Side chains at the interface of an antibody and a bacterial cytoskeletal protein

Our target is a polymer-forming cytoskeletal protein from Flavobacteriaceae. The site we are looking at lies mostly on strands, with a few loop residues, and it mixes acidic, basic and uncharged side chains.

Here is the target sequence: MKRDKKLDSSSIQNIISPSTRVKGDFSSNGDIRVDGYLEGTVKTSGKVVVGKDGQIVGKLECTSAYFEGAFQGEMKIENTLTLKASAKIEGDVVTEKLMVEPGAIFNVSCVMKSTVKDLKGDAKTQKTA

The binder is an antibody Fv, and it starts as: VH: QVQLQESGPGLVKPSETLSLTCTVSGFDISISPIHWVRQAPGKGLEWLGVIYPFGDTEYNTPFTSRLTISVDTSKNQFSLKLSSVTAADTAVYYCARDYVHSLAHWGQGTLVTVSS VL: EIVLTQSPDFQSVTPKEKVTITCRASQSVGSDLHWYQQKPDQSPKLLIKHASTLQSGIPSRFSGSGSGTDFTLTINSLEAEDAATYYCQQSHTNPPTFGQGTKLEIK

Nothing here has been assayed, so every structure and every effect on binding is a model's prediction. I write H: for the binder's heavy chain and L: for its light chain, and target residues have no prefix. Numbering runs sequentially along each chain, without an antibody scheme. Each design is compared with the parent sequence, meaning the best one so far.

At the start, CDR-H1 lies against target Q55, A70, Q72 and K88, and CDR-H2 meets R21 and Y37. CDR-H3 spans E39 to E90, while CDR-L3 offers its backbone to K23.

We begin in CDR-H1 with H:S32Y, replacing a serine that hydrogen-bonds to target Q72. In this model, the swap appears to leave the binder far worse at binding the target. The tyrosine cannot be placed reliably, so I can only suggest that its ring is too large for the serine's spot. We keep the serine.

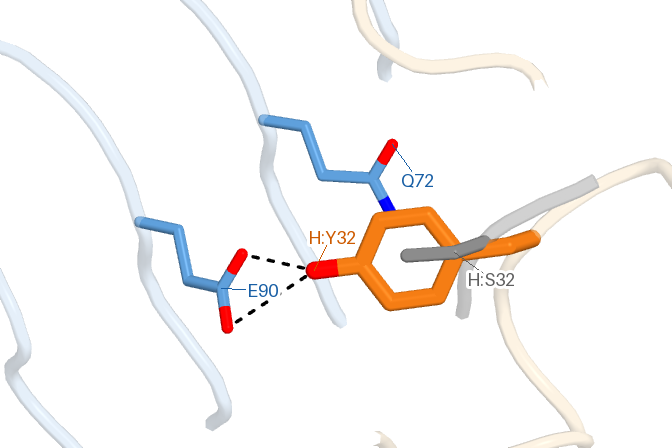
H:S32Y is shown with target Q72 and E90, with the old side chain in gray, the new one in orange and target residues in blue. Dashes in these pictures mark polar contacts in a single prediction; the text counts only contacts that most of the models share.

Next door, H:P33L replaces a proline that only grazes target Y37. What this does to predicted binding is weaken it greatly, and the proline stays. There is no dependable pose to read contacts from. Proline restricts the backbone, so it may help hold the loop in shape.

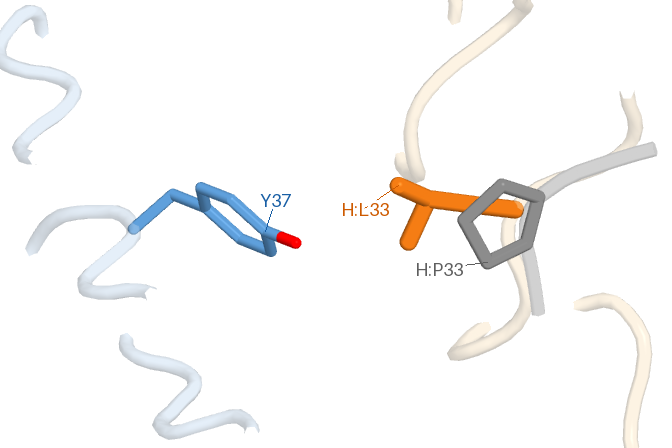
H:P33L is shown with target Y37.

In the same loop, H:D28Y replaces an aspartate that rests against target K88 and forms a salt bridge with it. I'd call this a heavy loser for predicted binding, so the parent sequence stands. Again the new pose is uncertain, but giving up the negative charge beside that lysine is a plausible cost.

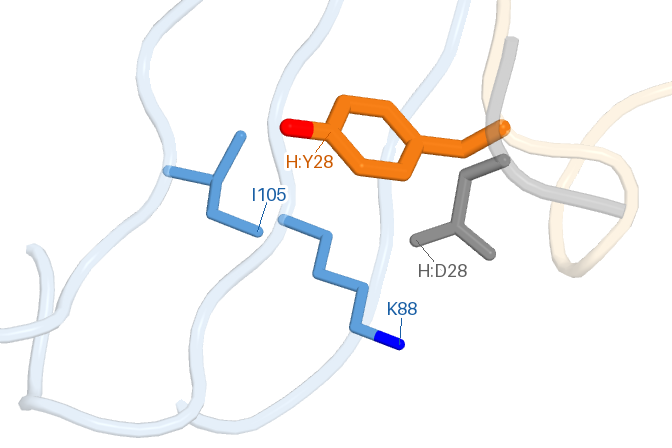
H:D28Y is shown with target K88 and I105.

Over in CDR-H3, H:H101R replaces a histidine that lies against target E39 and hydrogen-bonds to it. The prediction is that this likely makes a tighter binder than the parent sequence. Arginine keeps the packing and forms a salt bridge with E39. Histidine is mostly uncharged at neutral pH, so a full positive charge probably suits the glutamate better. We carry this swap forward.

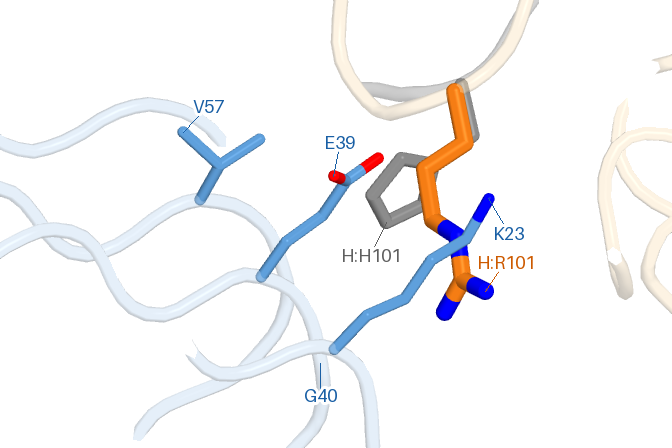
H:H101R is shown with target K23, E39, G40 and V57.

In CDR-H2, H:Y52W replaces a tyrosine that sits against target R21 and Y37. If we apply it, binding is expected to stay about flat. Tryptophan keeps the contact with Y37 but not R21, while H:Y99 gains a hydrogen bond to the backbone of target G73. The loss and gain may offset each other, and we keep the tyrosine.

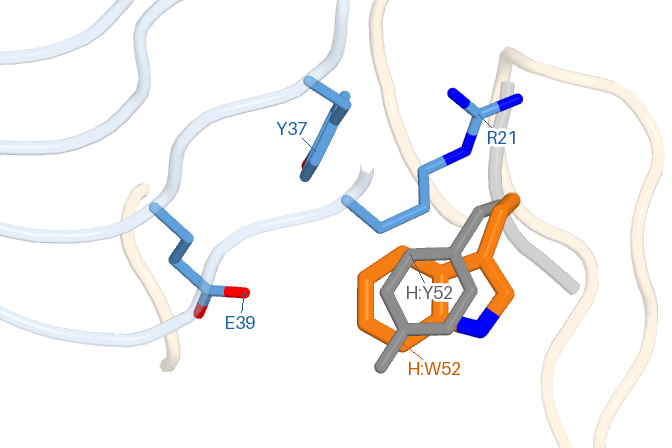
H:Y52W is shown with target R21, Y37 and E39.

On the light chain, L:T93Y replaces a CDR-L3 threonine that just brushes target K23. In this model, the design appears no better or worse at binding. The tyrosine hardly reaches K23 either, which suggests its extra bulk goes unused. The parent sequence is unchanged.

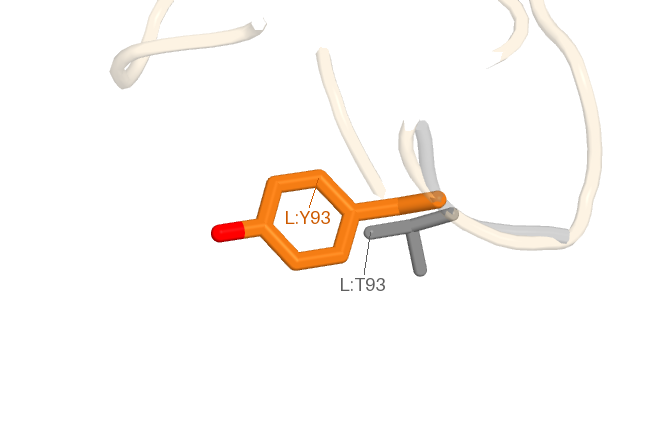
L:T93Y is shown with no target residue near enough to be drawn.

Back in CDR-H3, H:D98Q replaces an aspartate that sits close to target E39, another negative charge. What the swap does to computed binding is strengthen it. Glutamine hydrogen-bonds to E39, so the likely gain is that a repulsion becomes a favorable polar contact. Elsewhere, L:N94 settles against target K23 and H:V100 loses its packing with V57. This swap joins H:H101R in the parent sequence.

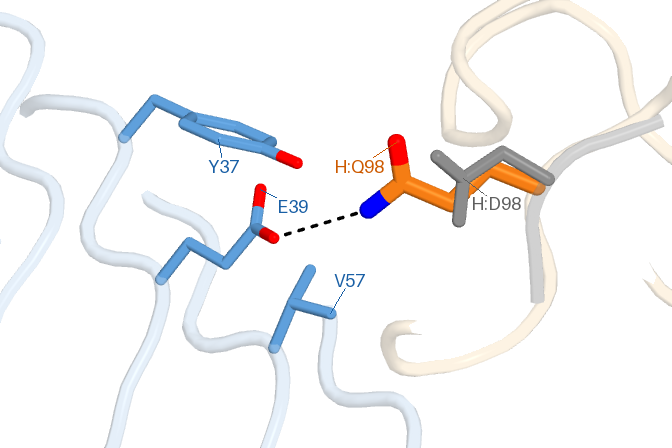
H:D98Q is shown with target Y37, E39 and V57.

Now take H:V100K, at a CDR-H3 valine that rests on target Q72 and G73. On the prediction, I'd call it a loser for binding. Lysine forms a salt bridge with target D92, and the backbone of H:I31 gains a hydrogen bond to Q72, but the valine's packing is gone. A flexible charge pair probably cannot repay that close fit, so valine stays.

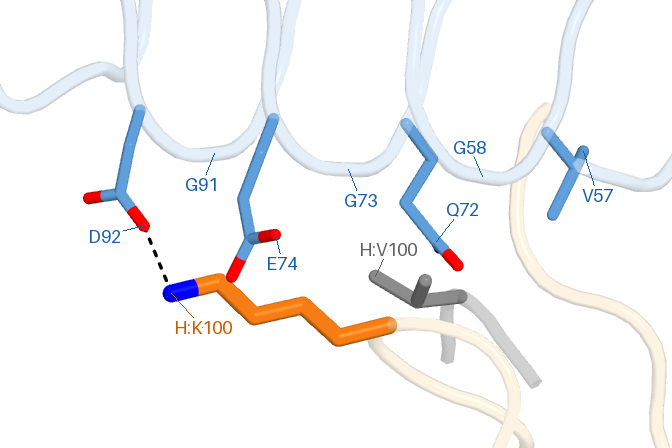
H:V100K is shown with nearby target residues, including Q72, G73 and D92.

At the base of that loop, H:R97T replaces an arginine that makes a salt bridge with target E90. By the model, this likely makes a much looser binder than the parent sequence. Threonine holds no lasting contact with the target, presumably because it is short and uncharged. We keep the arginine.

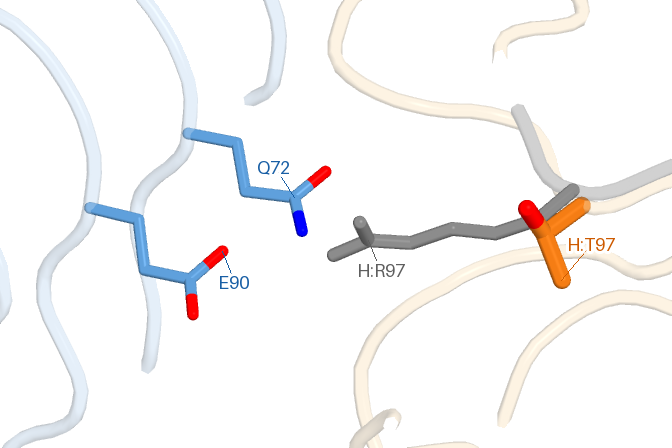
H:R97T is shown with target Q72 and E90.

In CDR-H2, H:P53M replaces a proline in only faint contact with target Y37 and Q55. If we apply it, binding is predicted to go down. Yet methionine packs against Q55, and the H:I31 backbone gains a hydrogen bond to Q72, so the contacts don't explain the drop. The proline may support the loop's turn, and it stays.

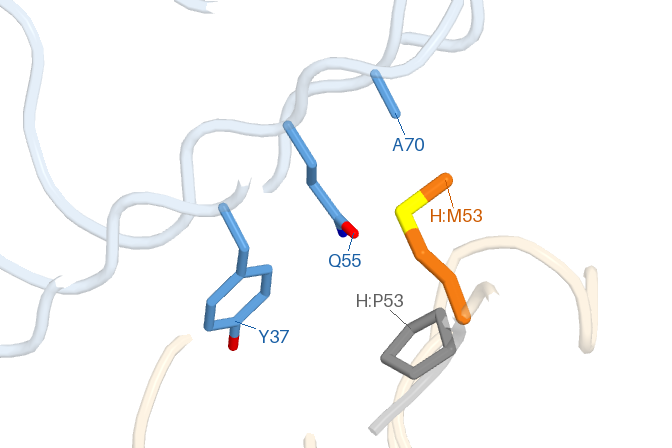
H:P53M is shown with target Y37, Q55 and A70.

With H:P33I we return to the CDR-H1 proline that skims target Y37. In this model, the swap appears to leave the binder worse at binding, and we set it aside. Isoleucine does pack against Y37, while L:N94 loses its packing with K23. Since leucine and isoleucine both fall short here, I infer that proline's shape matters more than added hydrophobic surface.

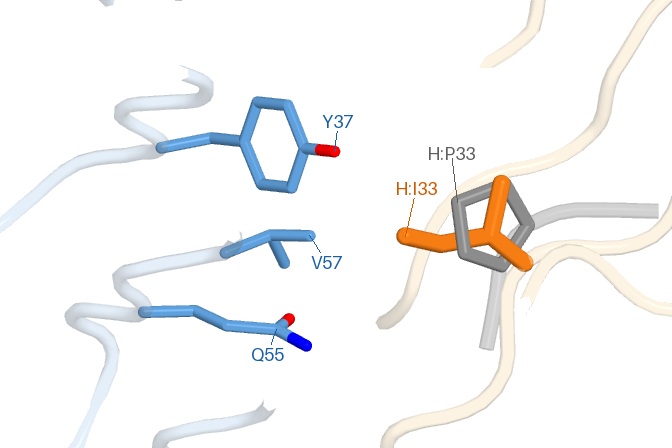
H:P33I is shown with target Y37, Q55 and V57.

In CDR-H2 again, H:F54K replaces a phenylalanine lying against target R21 and Y37. Its predicted effect on binding is to strengthen it. Lysine lies along target D53, a loop residue, and hydrogen-bonds to its backbone. A flexible chain ending in a hydrogen-bond donor may suit this polar spot better than a ring does. The swap enters the parent sequence.

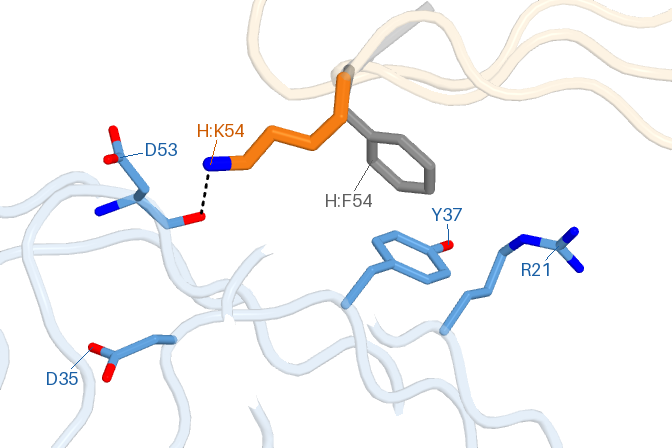
H:F54K is shown with target R21, D35, Y37 and D53.

Now H:Q98K replaces the CDR-H3 glutamine that hydrogen-bonds to target E39. I'd call it a loser for modelled binding, by a wide margin. Lysine makes a salt bridge with E39 but also sits near the positive K23. Meanwhile H:Y99 loses its packing with E90, and H:R101 is no longer close to K23. With opposite target charges side by side, either charge at this position probably meets some repulsion. We keep the neutral glutamine.

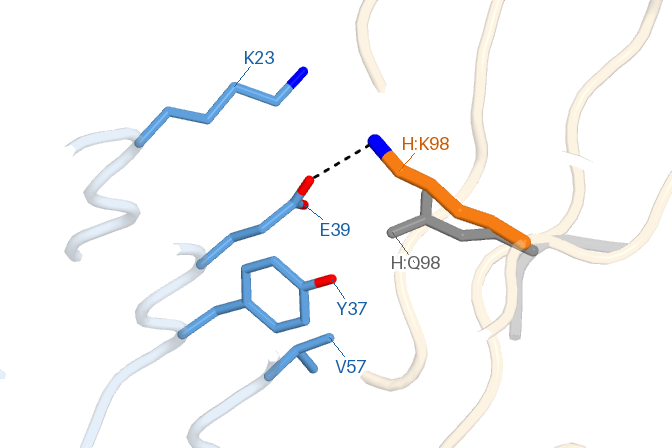
H:Q98K is shown with target K23, Y37, E39 and V57.

H:K54Y replaces the CDR-H2 lysine that lies along target D53 and bonds to its backbone. The model suggests this likely makes a looser binder than the parent sequence. Tyrosine finds no stable contact, which fits the idea that a rigid ring cannot engage D53 as lysine does. Lysine stays.

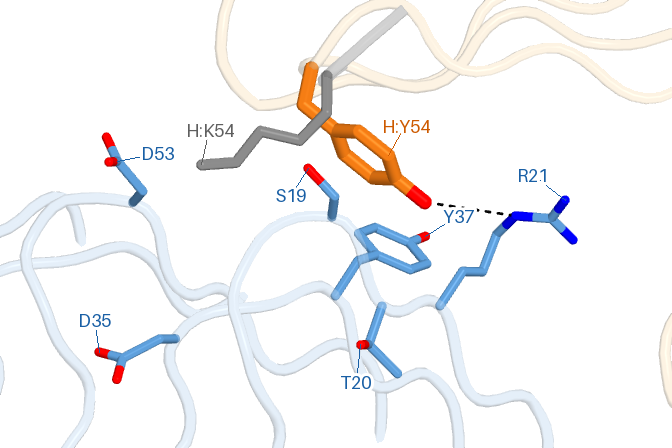
H:K54Y is shown with nearby target residues, including R21, D35, Y37 and D53.

In CDR-L3, L:S91E replaces a serine whose backbone hydrogen-bonds to target K23. If we apply it, computed binding stays about level. Glutamate keeps that bond and adds a salt bridge with K23, but it comes near the negative E39, and L:N94 loses its packing with K23. These effects plausibly cancel, and we keep the serine.

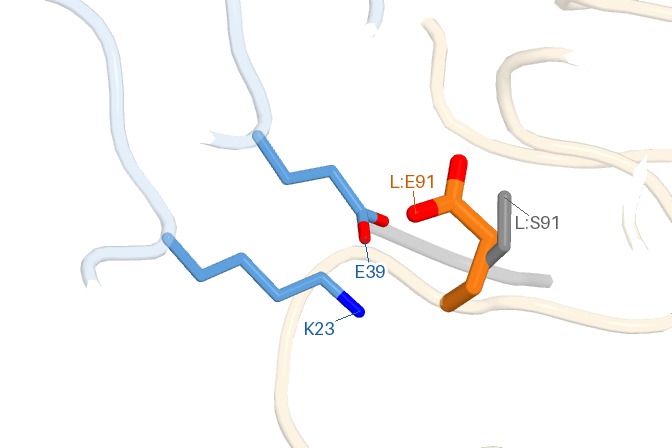
L:S91E is shown with target K23 and E39.

The best design overall carries H:H101R, H:D98Q and H:F54K, and it is predicted to bind far better than the start.

Its sequence is: VH: QVQLQESGPGLVKPSETLSLTCTVSGFDISISPIHWVRQAPGKGLEWLGVIYPKGDTEYNTPFTSRLTISVDTSKNQFSLKLSSVTAADTAVYYCARQYVRSLAHWGQGTLVTVSS VL: EIVLTQSPDFQSVTPKEKVTITCRASQSVGSDLHWYQQKPDQSPKLLIKHASTLQSGIPSRFSGSGSGTDFTLTINSLEAEDAATYYCQQSHTNPPTFGQGTKLEIK

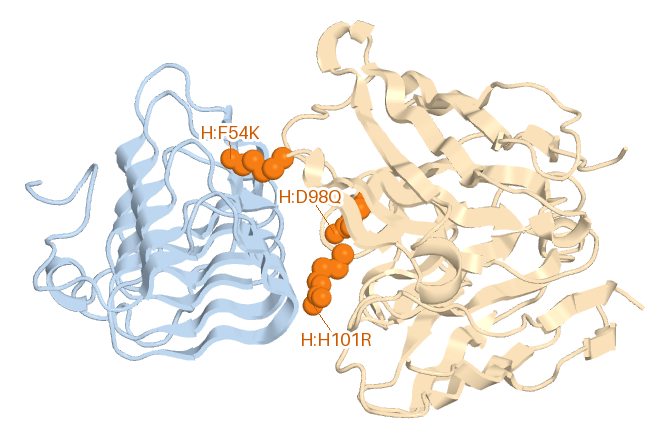
The whole final complex is shown with the target in pale blue, the binder in pale orange and the side chains that differ from the start as orange spheres.

So what does this target want from a binder? Around target E39 and K23, the predictions favor careful placement of charge. That means arginine at H:101 to pair with E39, even with K23 nearby, and a neutral hydrogen-bonding side chain at H:98. K23 itself is met by L:N94 and the backbone of L:S91. At H:54 they favor lysine, reaching target D53, over phenylalanine or tyrosine.

Elsewhere the predictions favor complementary charges, with an acid at H:28 for target K88 and arginine at H:97 near E90. They also favor the small serine at H:32, although neither it nor H:R97 shows a steady contact in the final model. That model has H:D56 and H:E58 pairing with target R21, H:Y52 against R21 and Y37, and H:I31, H:Y99 and H:V100 packed around Q72.

The predictions argue against a bulky ring at H:28 or H:32, against replacing the prolines at H:33 and H:53, and against trading the valine's packing at H:100 for a charge. Above all, they favor checking a salt bridge's neighbors, because on this surface a side chain that reaches an opposite charge can land beside a like one.